# Side-chain replacements in a nanobody against a DUF402 protein

The surface this nanobody covers on its target, a DUF402 domain-containing protein from Halobacteria, is built mostly from β-strands, with loops and helical segments supplying the rest. It presents a mixture of charged, aromatic and aliphatic side chains.

Target sequence: MVGQFGPAVEDSVGIGHGKPDGRRIDLGPGSVTDVDGETVTVERELSGGGSYDALGVPKREGDVATTKFREGRWWYPTVYRGADGERRGTYVNVCTPLEVFPDEVRYVDLHVDVIKQADGTVERVDDDELDDAVEAGLVGEQLAAKARSVAAAVESAL

Starting nanobody sequence: EVQLVESGGGLVQPGGSLRLSCAASGFLLYDDSMSWVRQAPGKGLEWVATIHLFHGIIDYVDSVKGRFTISRDNAKKSLYLQMNSLRAEDTAVYYCAKDKDDGITGDYRGQGTLVTVSS

Co-folded model of the target and the binder:
């Protein structure tokens, strides 16, 4: 039960983004806005200006990233929205099973992503990055096959 | 070994354009946050733009928004800064930086390329 041993609403939580080469990058902090069973919803406010590169749209002041982390899941979605609630798009990262702790979510990123544009168009991206990791010996063939299977399931469901 | 080599600087008149390039080696370009920073004569380092590792989110310092565009080409192992509508205050040595978080104090930085905007 995430609520017993995980973060609570209004907590600050880190996002421990692991790389197959062993590096860890903290993408947080984010604010916990909801806890529902084993799912923790985390929000981050974004500065205005710039863009979401893969979405091809501007980033605006007051934009918010909302991410849902579920213990043990091999993927997590991030929805980007404007202050008015307008959806910019959705990124889904494929990863090793999420581990949710009181002050941090941990996983290893497996490179392949699925993107849903504001207009509903779904695109699977970065398979070549996963291919590179396999060639480098950083991701085993069975793990890569699992990652591709998860990406395909997510792509189909979006 | 990480190496970053900037190029494309030069003398340009106000309102003109330049495209800076950064040749990267020793790491996978898509696998890190990458930034441009600059240092005007007699001034400290100023962060200009970042393309972040996480979802490729792009950020700019306010003074260049709408005029500058950061981009990358993984096949050519290159980071770019397209600079349009250049102003005298854009005069600086420009550096590409391999950076994870703050965009100002990157782990690695090249030798820089000089941009002079003068009438």
């Amino acid at each position: 039960m995430v609520g017993q041993f995980g973060p609570a609403v209004e907590d600050s939580v880190g996002i421990g983004h692991g790389k197959p080469d062993g590096r860890r990058i903290d993408l947080g902090p984010g604010s916990v806005t909801d806890v529902d069973g084993e799912t923790v919803t985390v929000e981050r406010e974004l500065s205005g200006g710039g863009s979401y590169d893969a979405l091809g749209v501007p980033k605006r002041e007051g934009d918010v990233a909302t991410t849902k982390f579920r213990e043990g899941r091999w993927w997590y979605p991030t929805v980007y929205r404007g202050a008015d609630g307008e959806r910019r798009g959705t990124y889904v990262n494929v990863c090793t099973p999420l581990e949710v702790f009181p002050d941090e979510v941990r996983y290893v990123d497996l490179h392949v992503d699925v993107i849903k544009q504001a207009d509903g168009t779904v695109e699977r991206v970065d398979d070549d990055e996963l291919d590179d990791a396999v060639e480098a010996g950083l991701v085993g063939e069975q793990l890569a096959a699992k990652a591709r299977s998860v990406a395909a399931a997510v792509e189909s469901a979006l | 070994e990480v190496q970053l080599v900037e190029s494309g600087g030069g003398l340009v008149q106000p309102g003109g354009s330049l495209r800076l390039s950064c040749a990267a080696s020793g790491f996978l370009l898509y696998d890190d946050s990458m930034s441009w920073v600059r240092q005007a004569p007699g001034k400290g380092l100023e962060w200009v733009a970042t393309i972040h590792l996480f979802h490729g989110i792009i950020d700019y310092v306010d003074s260049v928004k709408g005029r500058f565009t950061i981009s990358r080409d993984n096949a050519k192992k290159s980071l770019y800064l397209q600079m349009n509508s250049l102003r005298a205050e854009d005069t600086a040595v420009y550096y590409c930086a391999k950076d994870k978080d703050d965009g100002i104090t990157g782990d690695y930085r090249g030798q820089g390329t000089l941009v002079t905007v003068s009438s």

None of these binders has been made or assayed, and all structures and binding effects are computed. Residues are numbered sequentially along each chain, not by an antibody scheme. Every replacement is in the binder, and each mutant is compared with the parent sequence, the best design up to that point.

## Mutant 1: Asp31→Ser, Phe54→His and His55→Arg

Asp31, in the binding loop CDR1, forms salt bridges with target Lys19 and Arg23. In CDR2, Phe54 rests against target Leu27, Arg44 and Tyr76, while His55 contacts target Tyr80, Tyr91 and Asn93.

Relative to the parent sequence, the three replacements are predicted to be detrimental to binding, and they are dropped. The mutant has no reliable modelled pose. Charge and shape change at several sites, so no single replacement can be blamed.

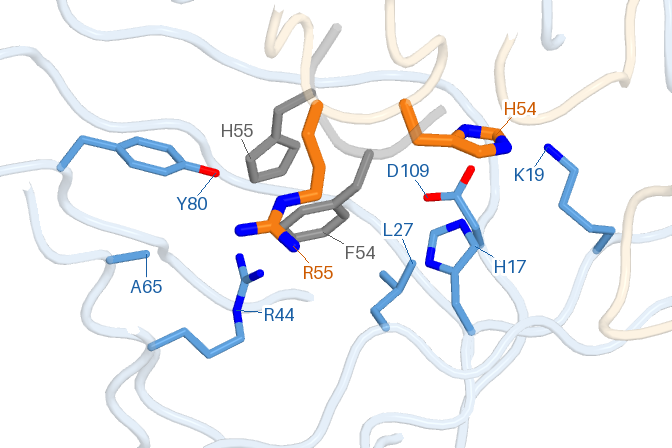
His55→Arg and Phe54→His overlaid on the parent pose, with old side chains gray, new ones orange and target residues, including Leu27, Arg44 and Tyr80, blue. Only one of the repeated predictions is pictured each time, with dashes for its possible hydrogen bonds; the text follows the consensus of the predictions, so the two can differ.

## Mutant 2: Ile57→Gln

Ile57 of CDR2 lies against target Lys59 and Tyr80.

With the parent sequence as the baseline, Ile57→Gln lowers predicted affinity, so isoleucine stays. The new contacts are uncertain, but a polar amide plausibly makes a poorer partner for a tyrosine ring and the hydrocarbon stem of a lysine.

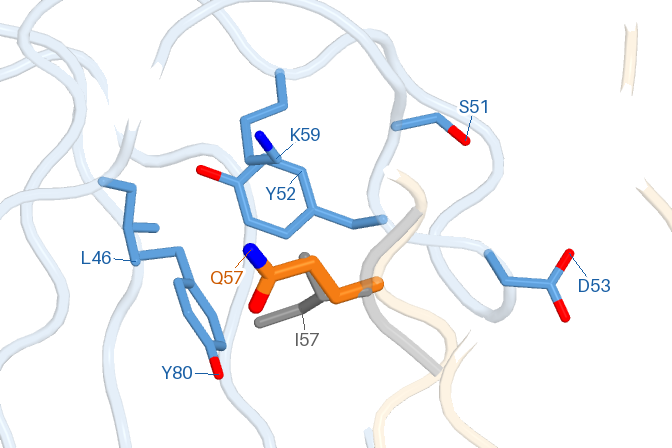
Ile57→Gln overlaid on the parent pose, near target Lys59 and Tyr80.

## Mutant 3: Asp31→Ser, Phe54→Tyr and Ile57→Phe

Asp31 pairs with target Lys19 and Arg23, Phe54 touches target Leu27, Arg44 and Tyr76, and Ile57 meets target Lys59 and Tyr80.

Taken together, these replacements make predicted binding deteriorate, and the parent is retained. No dependable complex emerges. A result for the group does not show that each member is harmful by itself.

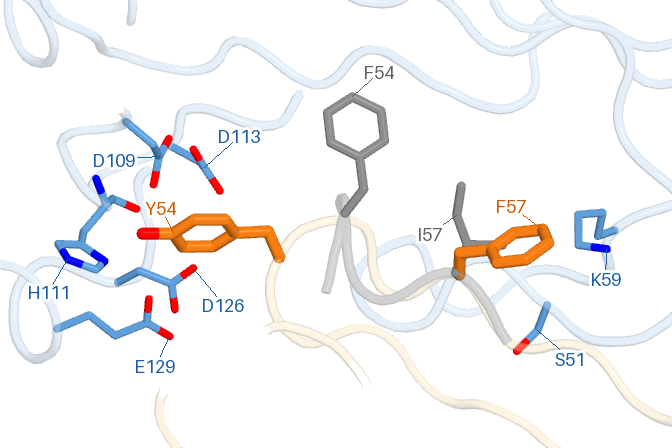
Phe54→Tyr and Ile57→Phe overlaid on the parent pose, with target Ser51, Lys59 and His111.

## Mutant 4: His55→Leu

His55 hydrogen-bonds to target Tyr80 and Asn93 and nestles against target Tyr80 and Tyr91. A backbone hydrogen bond also links it to that Tyr91.

Introduced into the binder, His55→Leu compromises the computed affinity and is set aside. The mutant cannot be placed with confidence. Leucine offers bulk without a flat ring or side-chain hydrogen bonds, which suggests that this site needs more than a hydrophobic filler.

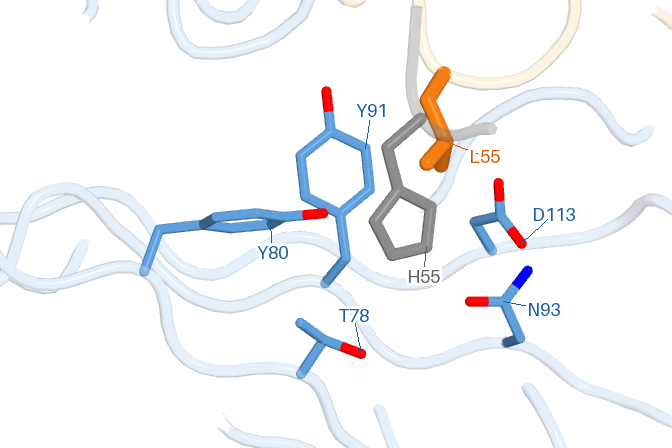
His55→Leu overlaid on the parent pose, among target Tyr80, Tyr91 and Asn93.

## Mutant 5: Gly56→Asn

Gly56 of CDR2 makes a main-chain hydrogen bond with the backbone of target Asp53.

The asparagine mutant is expected to bind worse than the parent sequence, so glycine remains. Its bound geometry is unresolved. An added side chain may crowd this close backbone approach, or the loop may need a conformation that glycine adopts more easily.

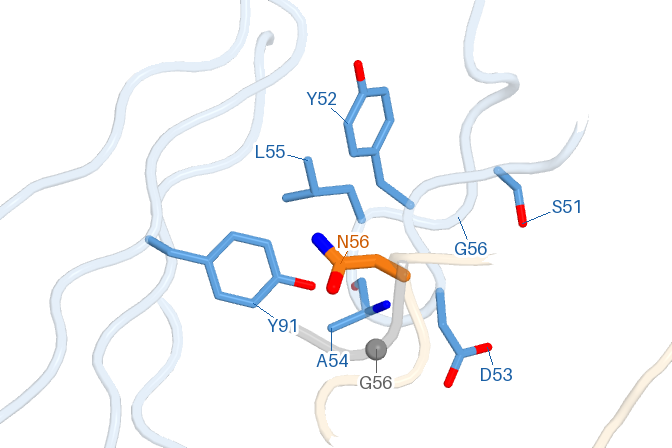
Gly56→Asn overlaid on the parent pose, beside target Tyr52, Asp53 and Tyr91.

## Mutant 6: Asp31→Trp

Besides its salt bridges to target Lys19 and Arg23, Asp31 has a backbone hydrogen bond with that arginine and sits near the like charge of target Asp21.

Asp31→Trp is predicted to be detrimental to binding and is not kept. No trustworthy pose is available. Losing the salt bridges and accommodating a large ring may outweigh any relief of repulsion.

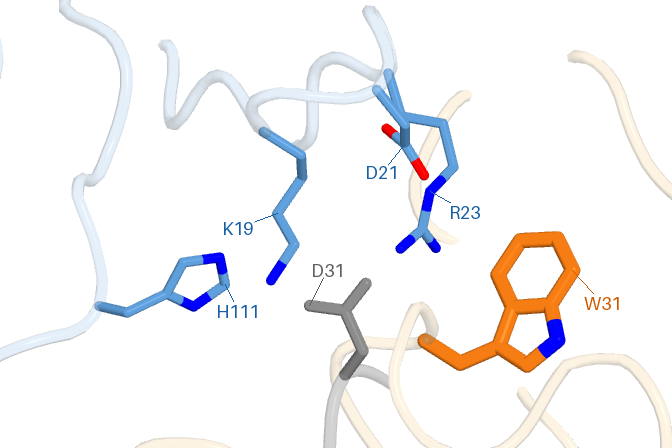
Asp31→Trp overlaid on the parent pose, near target Lys19, Asp21 and Arg23.

## Mutant 7: Tyr30→Ile, Asp31→Lys and Lys100→Asn

Tyr30 of CDR1 leans on target Glu129 and hydrogen-bonds to target Asp132. Asp31 faces target Lys19 and Arg23, while Lys100 of CDR3 has no persistent target contact.

Against the parent baseline, this combination lowers modelled affinity, and the parent stands. The pose is uncertain. Lysine at binder position 31 could be repelled by the basic target residues, but its effect cannot be separated from the others.

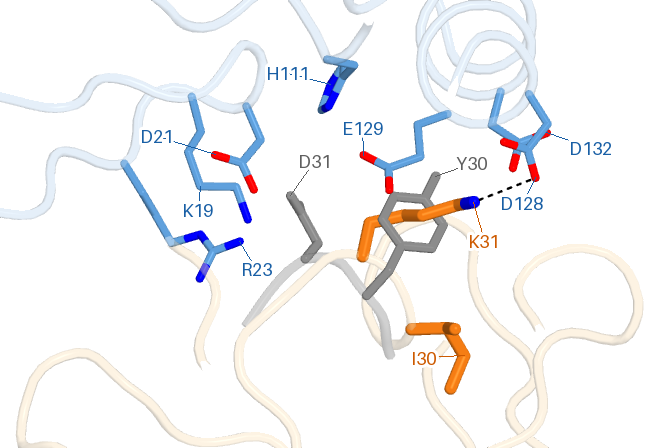
Asp31→Lys and Tyr30→Ile, with target Lys19, Arg23, Glu129 and Asp132.

## Mutant 8: Tyr30→Gln

The partners of Tyr30, target Glu129 and Asp132, both lie in a helical segment.

The prediction for Tyr30→Gln is that binding deteriorates, so tyrosine is retained. No reliable new contacts can be assigned. Glutamine can donate hydrogen bonds, but it may lack the reach and broad face needed to engage both partners.

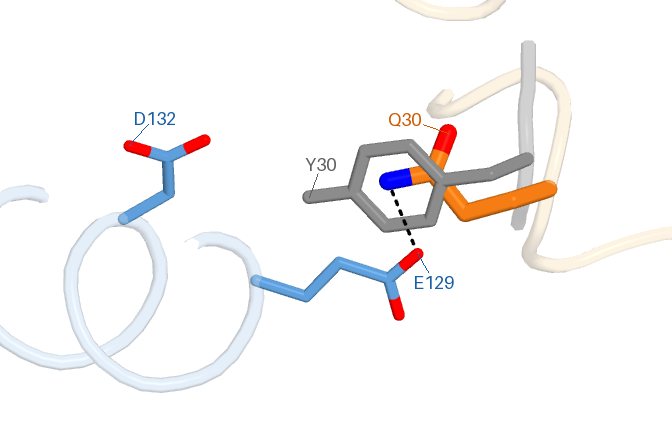
Tyr30→Gln beside target Glu129 and Asp132.

## Mutant 9: Asp59→Tyr

The binder's Asp59, in CDR2, hydrogen-bonds to target Ser47 and forms a salt bridge with target Lys59.

Placed in the binder, Asp59→Tyr gives a weaker predicted affinity and is discarded. The model settles on no convincing arrangement. Loss of the negative charge is a likely cause, perhaps compounded by the ring's bulk.

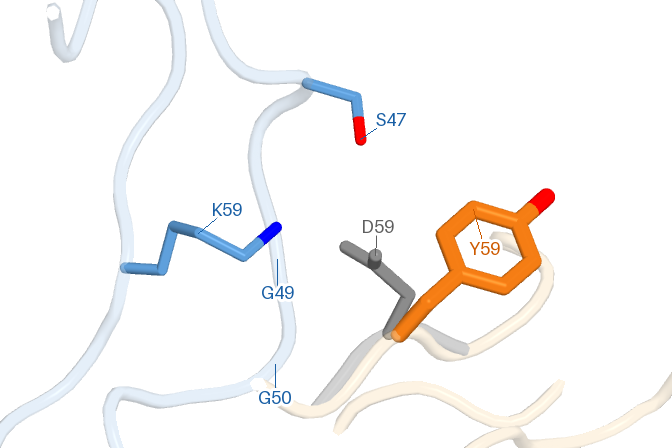
Asp59→Tyr overlaid on the parent pose, near target Ser47 and Lys59.

## Mutant 10: Phe54→Tyr

Phe54 contacts target Leu27, Arg44 and Tyr76. Here it gains a hydroxyl group without the accompanying replacements of mutant 3.

This mutant is expected to bind better than the parent sequence, and it becomes the new parent. Tyr54 lies against target His17 and Leu27 and hydrogen-bonds to target Tyr76, while binder Ile51 gains contact with target Asp53. The hydroxyl probably adds a polar anchor while preserving aromatic packing, a benefit that was hidden in mutant 3.

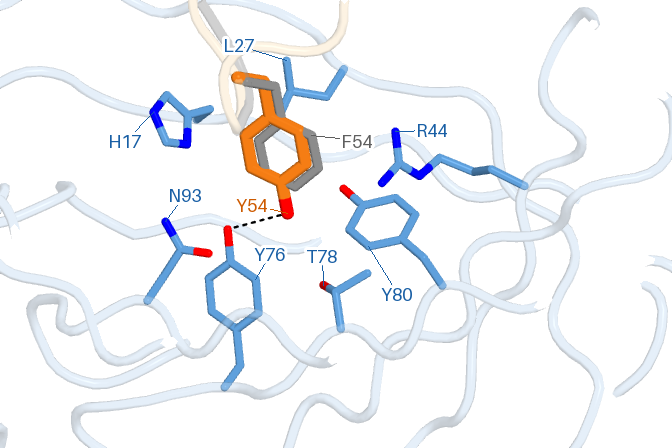
Phe54→Tyr among target His17, Leu27, Arg44 and Tyr76.

## Mutant 11: Asp32→Tyr

Asp32 of CDR1 forms a salt bridge with target Arg23.

Relative to the parent sequence, Asp32→Tyr is predicted to be highly beneficial for binding, and it is carried forward. Tyr32 now packs against the same arginine. An exposed salt bridge often yields little net energy, because both charges must shed water. A ring covering the arginine may be worth more, especially as binder Asp31 already supplies a countercharge.

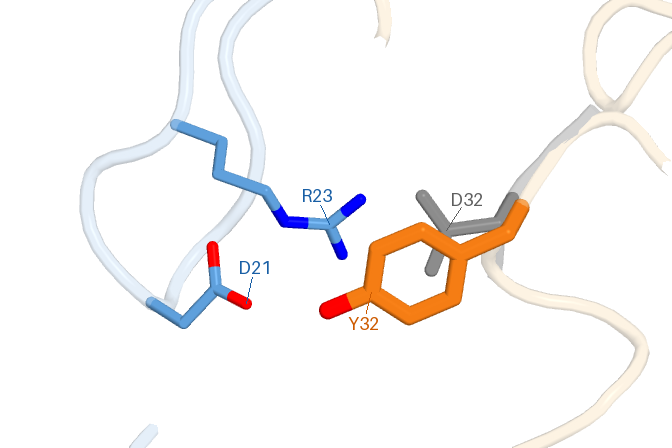
Asp32→Tyr near target Asp21 and Arg23.

## Mutant 12: Tyr32→Trp

Tyr32 rests on target Arg23, and tryptophan offers a larger ring system.

With the parent sequence as the baseline, Tyr32→Trp leaves computed affinity about level, so tyrosine stays. Trp32 lies against the same arginine. An aromatic face appears to be what matters, with little return on extra size.

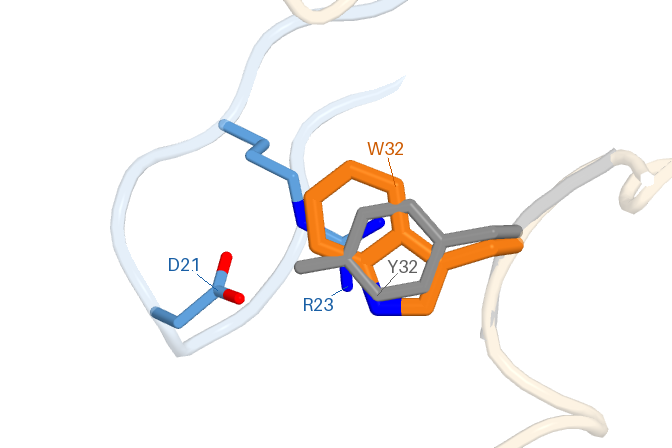
Tyr32→Trp near target Asp21 and Arg23.

## Mutant 13: Asp59→Thr

Binder Asp59 links target Ser47 and Lys59. Threonine is also small and polar, but uncharged.

For Asp59→Thr, the upshot is that predicted binding deteriorates, and aspartate is kept. Thr59 only grazes target Ser47, Gly50 and Lys59, without the former hydrogen bond or salt bridge. Since both a small and a large neutral residue fare worse here, the carboxylate itself seems important.

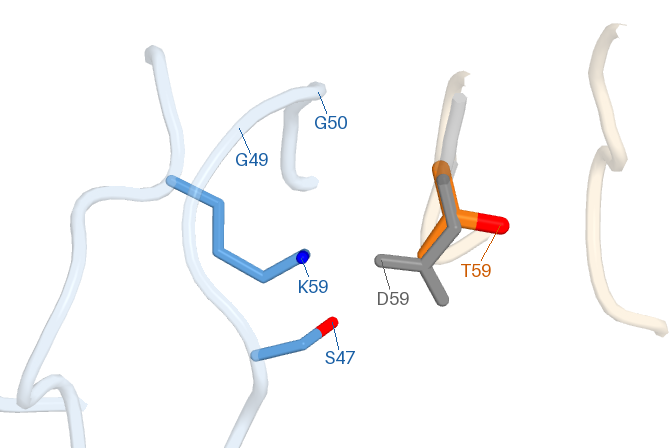
Asp59→Thr with target Ser47, Gly50 and Lys59.

## Mutant 14: Ile51→His

Ile51 of CDR2 sets a nonpolar side chain against target Asp53.

Introduced into the binder, Ile51→His improves the modelled affinity and joins the parent sequence. His51 keeps the packing and adds a hydrogen bond to target Asp53, although binder Leu53 loses touch with target Ile25. Giving the acidic residue a polar partner probably outweighs that loss.

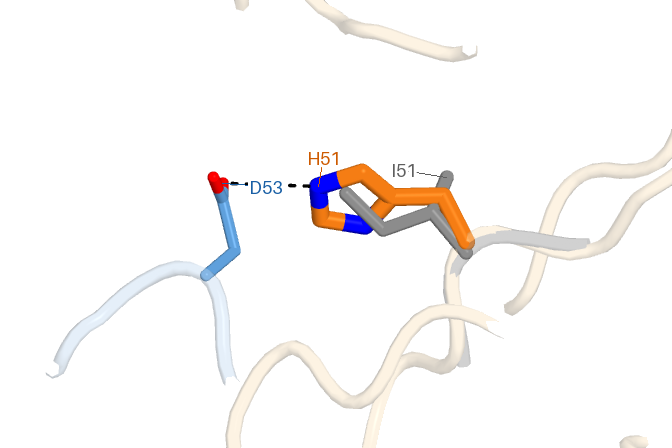
Ile51→His beside target Asp53.

## Mutant 15: Leu53→Trp, Asp99→Asn and Ile104→Asn

Leu53 of CDR2 now touches only target Lys19. Asp99 and Ile104, in CDR3, make no lasting contact with the target.

This mutant is expected to bind better than the parent sequence, and all three replacements are carried forward. Trp53 spreads across target His17, Lys19, Ile25 and Leu27, whereas neither asparagine steadily engages the target.

Contacts also shift around target Arg23, which gains a salt bridge with binder Asp101, a hydrogen bond with binder Tyr32 and packing with binder Asp31. Backbone hydrogen bonds are lost between Asp31 and that arginine, and between binder Lys65 and target Gly48. The indole's wider coverage of the strand surface is a plausible source of the gain, but indirect help from the CDR3 replacements cannot be excluded.

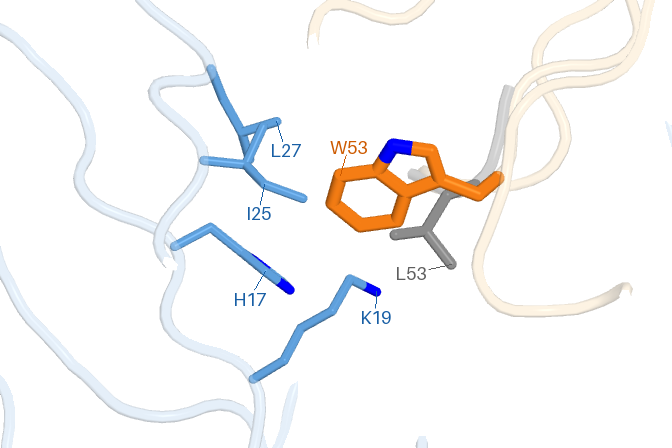
Leu53→Trp with target His17, Lys19, Ile25 and Leu27.

## Mutant 16: Asp31→Ser, Trp53→Tyr and Asp101→Tyr

Asp31 pairs with target Lys19 and Arg23, and Trp53 covers target His17, Lys19, Ile25 and Leu27. Asp101 of CDR3 forms a salt bridge with target Arg23 and touches target Ile25.

The combination is predicted to be detrimental to binding, and the parent is retained. Ser31 hydrogen-bonds to target Arg23, and binder Lys65 regains its bond to target Gly48. Tyr53 hydrogen-bonds to target His17 and packs against it and target Ile25, which Tyr101 merely brushes. The new hydrogen bonds probably fail to repay the lost salt bridges and narrower packing, though each replacement's share is unknown.

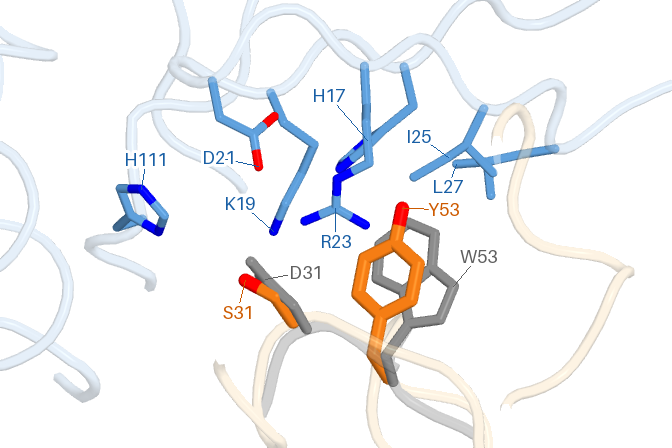
Trp53→Tyr and Asp31→Ser, with target His17, Lys19, Arg23 and Ile25.

## The resulting design and the target's preferences

The best design overall is mutant 15, which is predicted to bind far better than the starting nanobody and has a confidently modelled interface. It carries Asp32→Tyr, Ile51→His, Leu53→Trp, Phe54→Tyr, Asp99→Asn and Ile104→Asn.

Final nanobody sequence: EVQLVESGGGLVQPGGSLRLSCAASGFLLYDYSMSWVRQAPGKGLEWVATHHWYHGIIDYVDSVKGRFTISRDNAKKSLYLQMNSLRAEDTAVYYCAKNKDDGNTGDYRGQGTLVTVSS

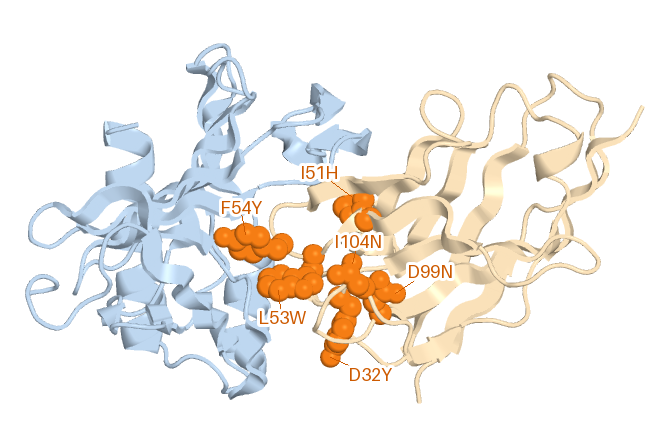
The whole final complex, with the target pale blue, the binder pale orange and side chains that differ from the start as orange spheres.

CDR2 carries most of the modelled interface. The predictions favor histidine at binder position 51 to bond with target Asp53, tyrosine at 54 to reach target Tyr76 and, on less direct evidence, tryptophan at 53 to cover the strand surface. They also favor keeping the binder's polar ring at His55, the minimal Gly56, the hydrophobic Ile57 and the negative charge of Asp59.

In CDR1, they favor Tyr30 against the target's acidic helix, Asp31 opposite target Lys19 and Arg23, and an aromatic ring at position 32 over that arginine. Asp101 of CDR3 appears to support the same site, although it is never varied alone.

The predictions argue against neutral residues at binder position 59, bulk in place of Asp31, a side chain at 56, an aliphatic residue at 55 and glutamine at 30 or 57. Salt bridges are best judged individually, since this target appears to prefer an acid at binder positions 31 and 59 but a ring at 32.